Designing a minibinder against 2-dehydro-3-deoxyphosphogluconate aldolase

How does a small protein grip a surface with so few large side chains to hold? This site on 2-dehydro-3-deoxyphosphogluconate aldolase from Actinomycetota is largely helical and rich in alanine and serine, with a leucine, a proline and several charged residues among them. A binder must cover the nonpolar parts while leaving the polar groups with partners or with water.

Target sequence: MASNNSEVSFDSGLVGIIRTKTADEARSAASALIAAGVDVIEFTTTTPAVFDLIEEFSSDTSNKYVHVGLGTAMTRAHVLSGKDAGAKFVISPHVSQEVIEATKQAGLISIPGVASPTEVADALRFGADMLKFFPASSLGPNYLKSVRDPFPGNTWMATGGISIDTVEEWVLAGVSGFGLGSPLLSGGLAEIPNRVAEFKRAIANAKAK

Starting binder, 74 residues: MKKENLYIAEIDPDGNYVLYKFVNERFKIEFRAKTEEEFIKKLLEEGIITEEEVEEKREIFKEGSGAFSVEAER

All structures and outcomes here come from computational prediction, and nothing was measured in the lab. Each mutant is made from the best design so far and compared with it. Mutations are always in the binder.

Mutant 1. What does Glu10Tyr, in the first strand, do? Prediction: binding is improved, and the mutation is kept. Glu10 only grazes the target's Ile34 to Gly37, whereas tyrosine rests against target Ala35, Ala36 and Gly37. An uncharged ring probably suits this helix end, with its methyl groups and backbone carbonyls, better than a carboxylate does.

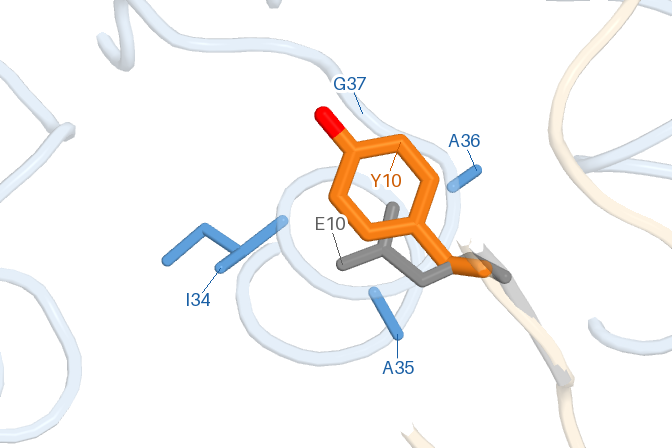
Glu10Tyr beside target Ile34, Ala35, Ala36 and Gly37, with the old side chain gray, the new one orange and target residues blue. These views use one predicted model apiece and draw its polar contacts as dashes; some don't hold up in repeat predictions, and the text doesn't count them.

Mutant 2. How does Ser69Leu, in the fourth strand, fare? Prediction: computed binding goes down sharply, so serine stays. Ser69 hydrogen-bonds to the backbone of target Ala190 and fits against that residue and Pro193. Leucine makes no lasting contact. It lacks the hydroxyl and may be too bulky for the space.

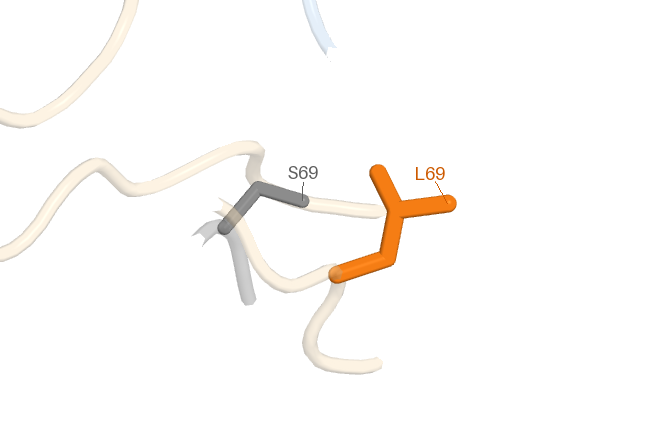
Ser69Leu, with the old binder laid onto the new pose and no target residue near enough to draw.

Mutant 3. What follows from Glu71Tyr, farther along that strand? Prediction: affinity increases greatly, and this becomes the best design so far. Glu71 has no persistent partner, but tyrosine lies against target Ala190, and the binder's Leu6 now meets target Leu189. The gain likely comes from covering more of this nonpolar patch.

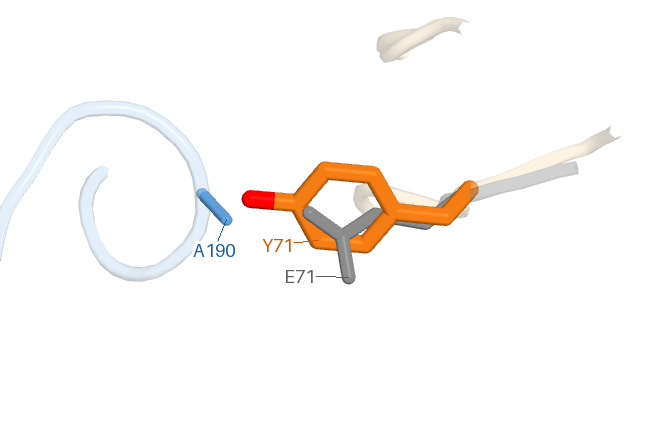
Glu71Tyr with target Ala190.

Mutant 4. What happens with Glu25Pro/Phe27Tyr/Tyr71Leu? Prediction: the mutant underperforms badly in silico and is discarded. No reliable binding pose emerges, so its contacts are unknown. Before the change, loop residue Glu25 hydrogen-bonds to target Ser28 through both backbone and side chain, and third-strand Phe27 covers target Ser31, Ala32 and Leu189. Proline has no backbone NH to donate, tyrosine brings a hydroxyl to a largely nonpolar spot, and leucine replaces the ring on target Ala190. Any of these could be responsible.

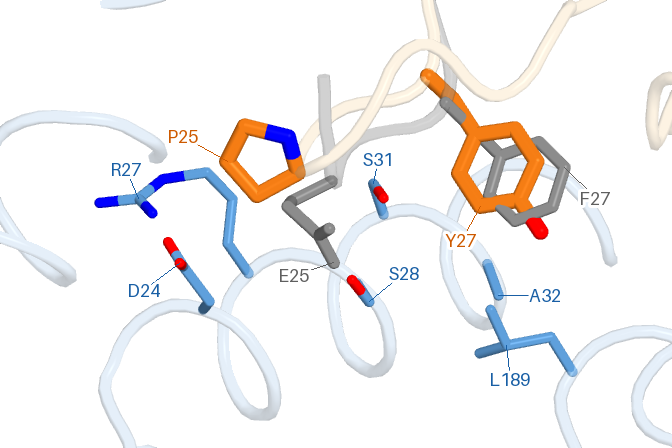
Phe27Tyr and Glu25Pro, laid onto the earlier design's pose, with target Asp24, Arg27, Ser28, Ser31, Ala32 and Leu189.

Mutant 5. How does Tyr10Asn/Arg26Ser/Ser65Gln compare? Prediction: it binds more tightly, and all three mutations carry forward. Asn10 trades tyrosine's packing for hydrogen bonds to the backbone of target Ala35 and Ala36, a natural role for an amide at a helix end. In the third strand, Ser26 still touches target Arg27 but gives up arginine's contact with target Phe57 and its salt bridges to Glu56 and Asp60. Loop residue Gln65 has less contact with target Ala197 than serine had. The credit cannot be divided, but the salt bridges appear dispensable.

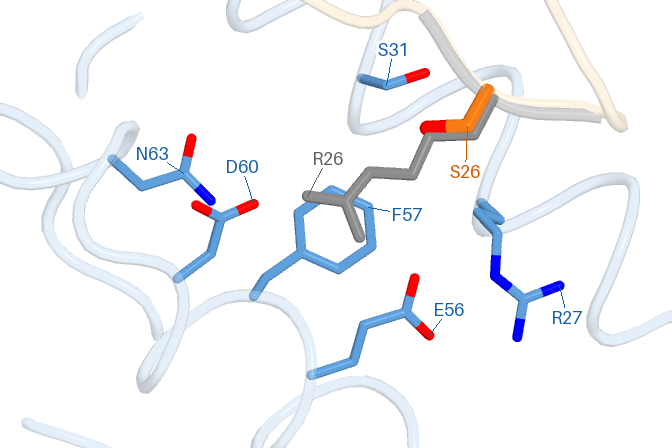
Arg26Ser with target Arg27, Ser31, Glu56, Phe57, Asp60 and Asn63.

Mutant 6. What is the effect of Phe68Val, in the fourth strand? Prediction: binding is reduced, so phenylalanine remains. Both residues only brush target Pro193, and the contacts do not explain the loss. The ring may support the binder's own fold.

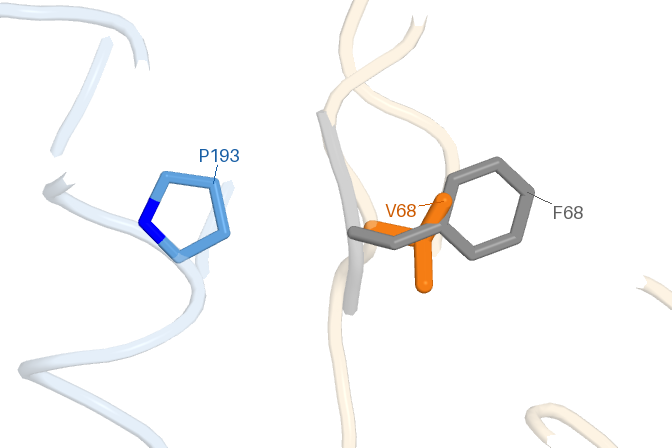
Phe68Val with target Pro193.

Mutant 7. What comes of Ile8Ala/Ser26Lys/Lys62Pro? Prediction: affinity decreases steeply, and none of the mutations is kept. First-strand Ile8 sits against target Ala32, Ala35 and Pro193, a surface that alanine hardly reaches. The binder's Ser69 also loses its packing on target Ala190. Position 62 has no steady target contact either way, though proline could distort the binder's second helix. Lys26 restores the contact with target Phe57 and the salt bridges to Glu56 and Asp60, but these do not offset whatever causes the loss.

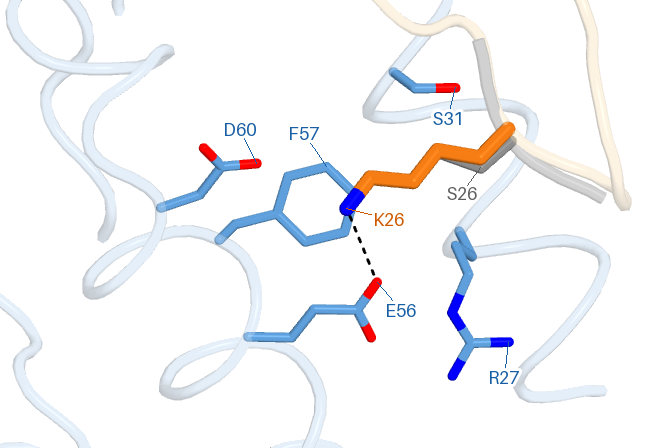
Ser26Lys with target Arg27, Ser31, Glu56, Phe57 and Asp60.

Mutant 8. And Asn10Pro? Prediction: the mutant binds much more weakly and is dropped. The hydrogen bonds to the backbone of target Ala35 and Ala36 give way to simple contact with Ala35. Since tyrosine served here without those bonds, proline probably does additional harm by disturbing the strand.

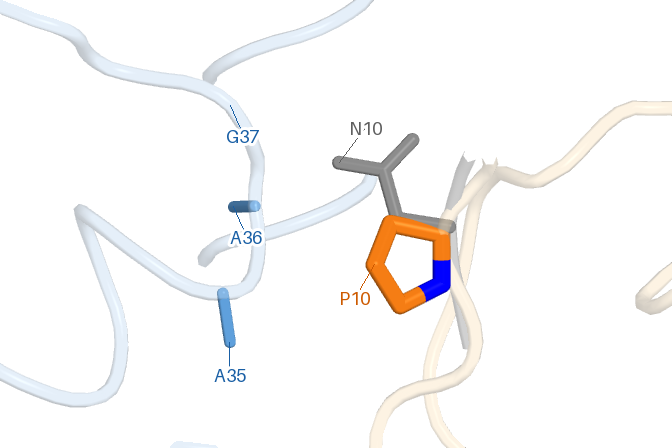
Asn10Pro with target Ala35, Ala36 and Gly37.

Mutant 9. Does Asp14Glu, in the loop after the first strand, make a difference? Prediction: binding is essentially unchanged, and aspartate stays. Either acid forms a salt bridge with target Lys64 and both hydrogen-bonds to and leans on target Tyr65. The loop seems able to absorb the extra methylene.

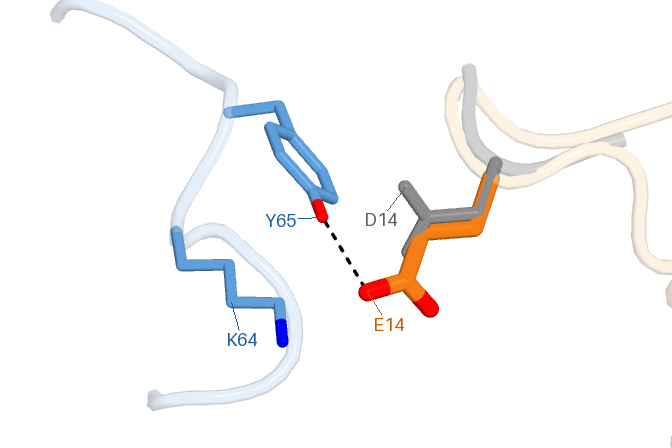
Asp14Glu with target Lys64 and Tyr65.

Mutant 10. What does Phe27Ser do? Prediction: computed binding drops a long way, so the mutation is rejected. Phe27 covers target Ser31, Ala32 and Leu189 while its backbone hydrogen-bonds to Ser31, but serine scarcely reaches even Ser31. The binder's Phe22 shifts from target Ser28 and Leu189 onto Ser31 and Ala32, and its Glu25 loses a backbone hydrogen bond to target Ser28. Removing the ring apparently unsettles its neighbours too.

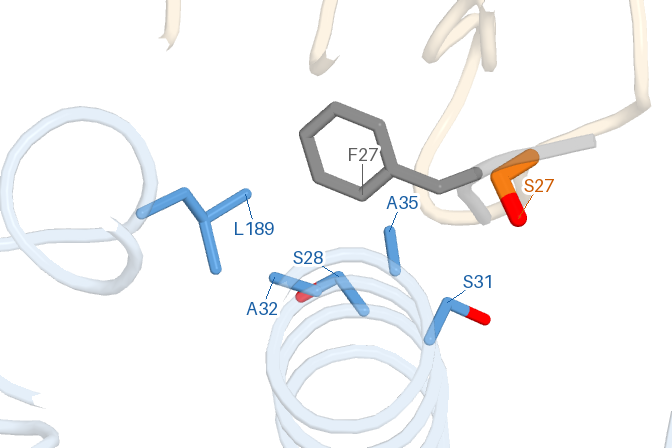
Phe27Ser with target Ser28, Ser31, Ala32, Ala35 and Leu189.

Mutant 11. How does Ile29Arg, in the third strand, perform? Prediction: affinity stays about level, and isoleucine is retained. Both side chains merely skim target Ser62, which suggests that this position is too peripheral for the added charge to matter.

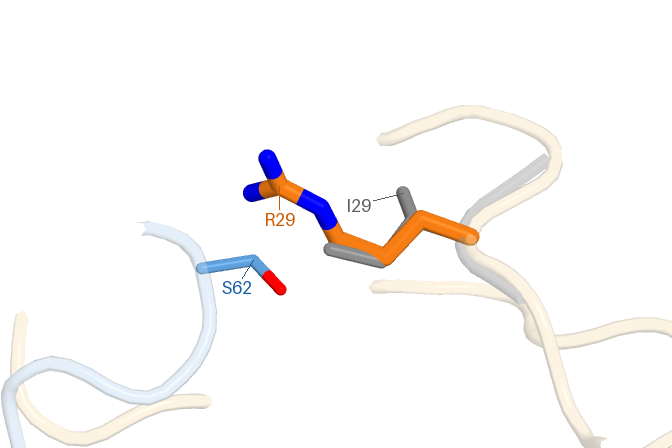
Ile29Arg with target Ser62.

Mutant 12. What about Phe27His? Prediction: it underperforms by a wide margin in silico, and Phe27 stays. Histidine touches and hydrogen-bonds to target Ser31 but loses Ala32 and Leu189. Taken with the serine result, this suggests that the position needs a large nonpolar surface, which a smaller, polar ring cannot supply.

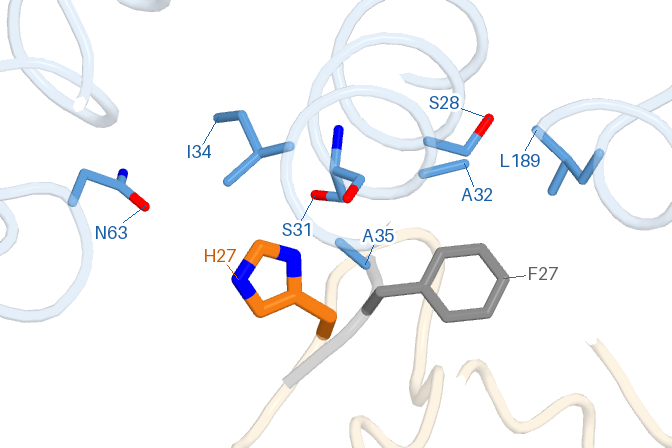
Phe27His with target Ser28, Ser31, Ala32, Ile34, Ala35, Asn63 and Leu189.

Mutant 13. What results from Phe68Tyr? Prediction: computed binding holds about steady, and the mutation is not adopted. Tyrosine grazes target Pro193 as phenylalanine does, although the binder's Ser69 no longer packs against that proline. The contrast with valine fits the idea that an aromatic ring here supports the binder itself.

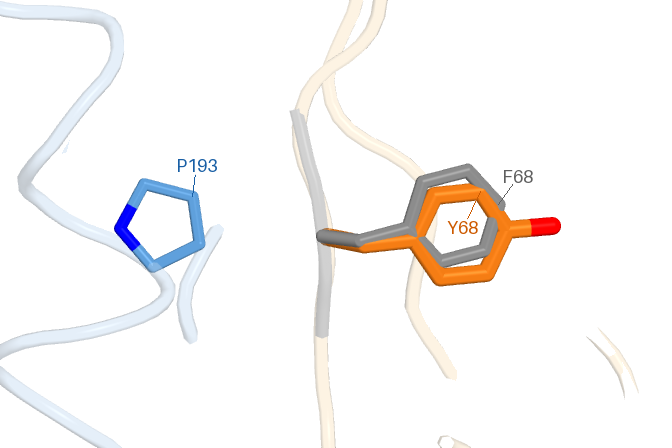
Phe68Tyr with target Pro193.

Mutant 14. Where does Asn10Gln/Tyr20Phe/Glu25Ser leave the design? Prediction: binding is about the same, so the best design so far stands. Gln10 still hydrogen-bonds to the target backbone, now at Ile34 and Ala35, and also packs against Ala35. Second-strand Phe20 meets target Ala35 as tyrosine did. Ser25 loses glutamate's side-chain hydrogen bond to target Ser28 but keeps the backbone bonds and the contact with Asp24. Unless the effects cancel, neither the Tyr20 hydroxyl nor the Glu25 carboxylate contributes much.

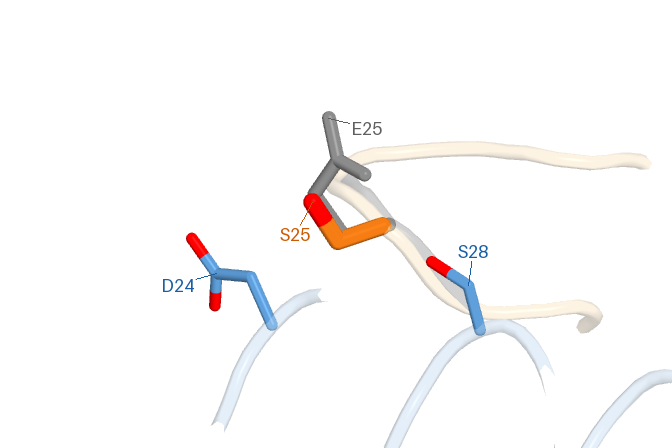
Glu25Ser with target Asp24 and Ser28.

Mutant 15. What is the outcome of Glu25His/Ala67Ser/Ser69Arg? Prediction: computed binding goes down, and the mutant is set aside. His25 preserves the backbone bonds to target Ser28, though not the side-chain one, and loop position 67 moves from target Ala36 to Pro193. Arg69 loses serine's hydrogen bond and close fit, keeping only a faint contact with target Ala190. The leucine result makes position 69 the likeliest cause, but this mutant does not isolate it.

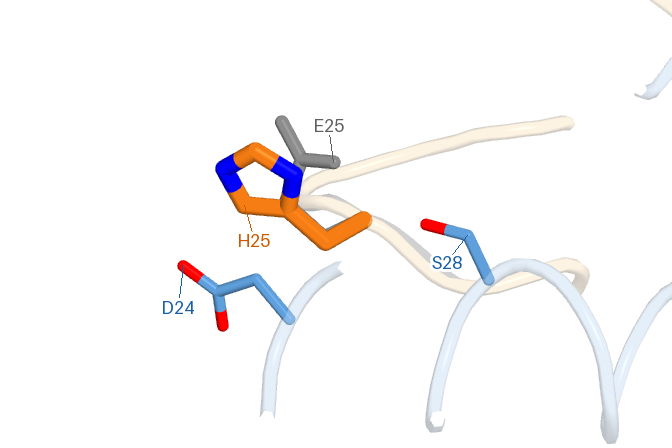
Glu25His with target Asp24 and Ser28.

Mutant 16. What does Ile8Glu do? Prediction: binding is greatly reduced, and isoleucine is kept. The mutant has no dependable pose. Glutamate would place a charge against target Ala32, Ala35 and Pro193, none of which can pair with it, so the cost of stripping away its water is a plausible explanation.

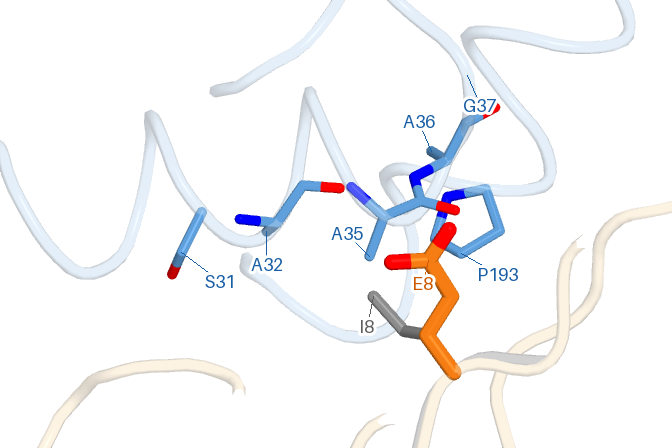
Ile8Glu, laid onto the earlier design's pose, with target Ser31, Ala32, Ala35, Ala36, Gly37 and Pro193.

The best design overall is mutant 5, which differs from the start by Glu10Asn/Arg26Ser/Ser65Gln/Glu71Tyr. It is predicted to bind far more tightly than the starting binder, and its interface is modelled with confidence.

Final sequence: MKKENLYIANIDPDGNYVLYKFVNESFKIEFRAKTEEEFIKKLLEEGIITEEEVEEKREIFKEGQGAFSVYAER

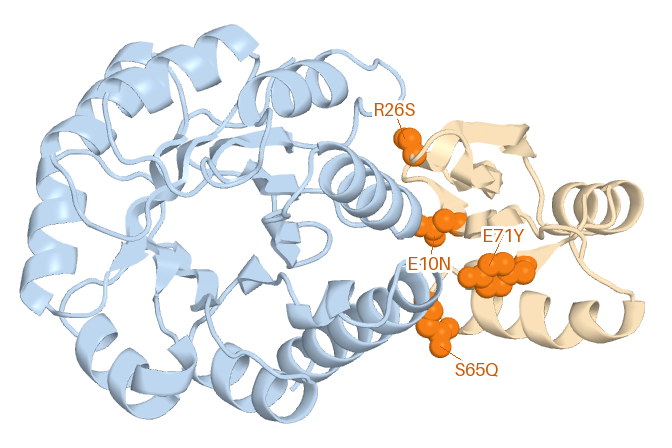
The final complex, with the target pale blue, the binder pale orange and the side chains that differ from the start as orange spheres.

What does this target want from a binder? The predictions favor nonpolar cover over its Ala32, Ala35, Leu189, Ala190 and Pro193, supplied by the binder's Ile8, Phe27 and Tyr71, with Leu6, Tyr20 and Phe22 alongside. They also favor short-range polar contacts: a small hydroxyl at binder position 69 for the backbone of target Ala190, an amide at 10 for the backbone around target Ala35, and a backbone at 25 free to bond with target Ser28. Either acid at binder position 14 suits target Lys64 and Tyr65, and position 68 does best with an aromatic ring. Salt bridges from position 26 appear optional. The predictions argue against charge at position 8, small or polar replacements at 27, bulk at 69 and proline at 10.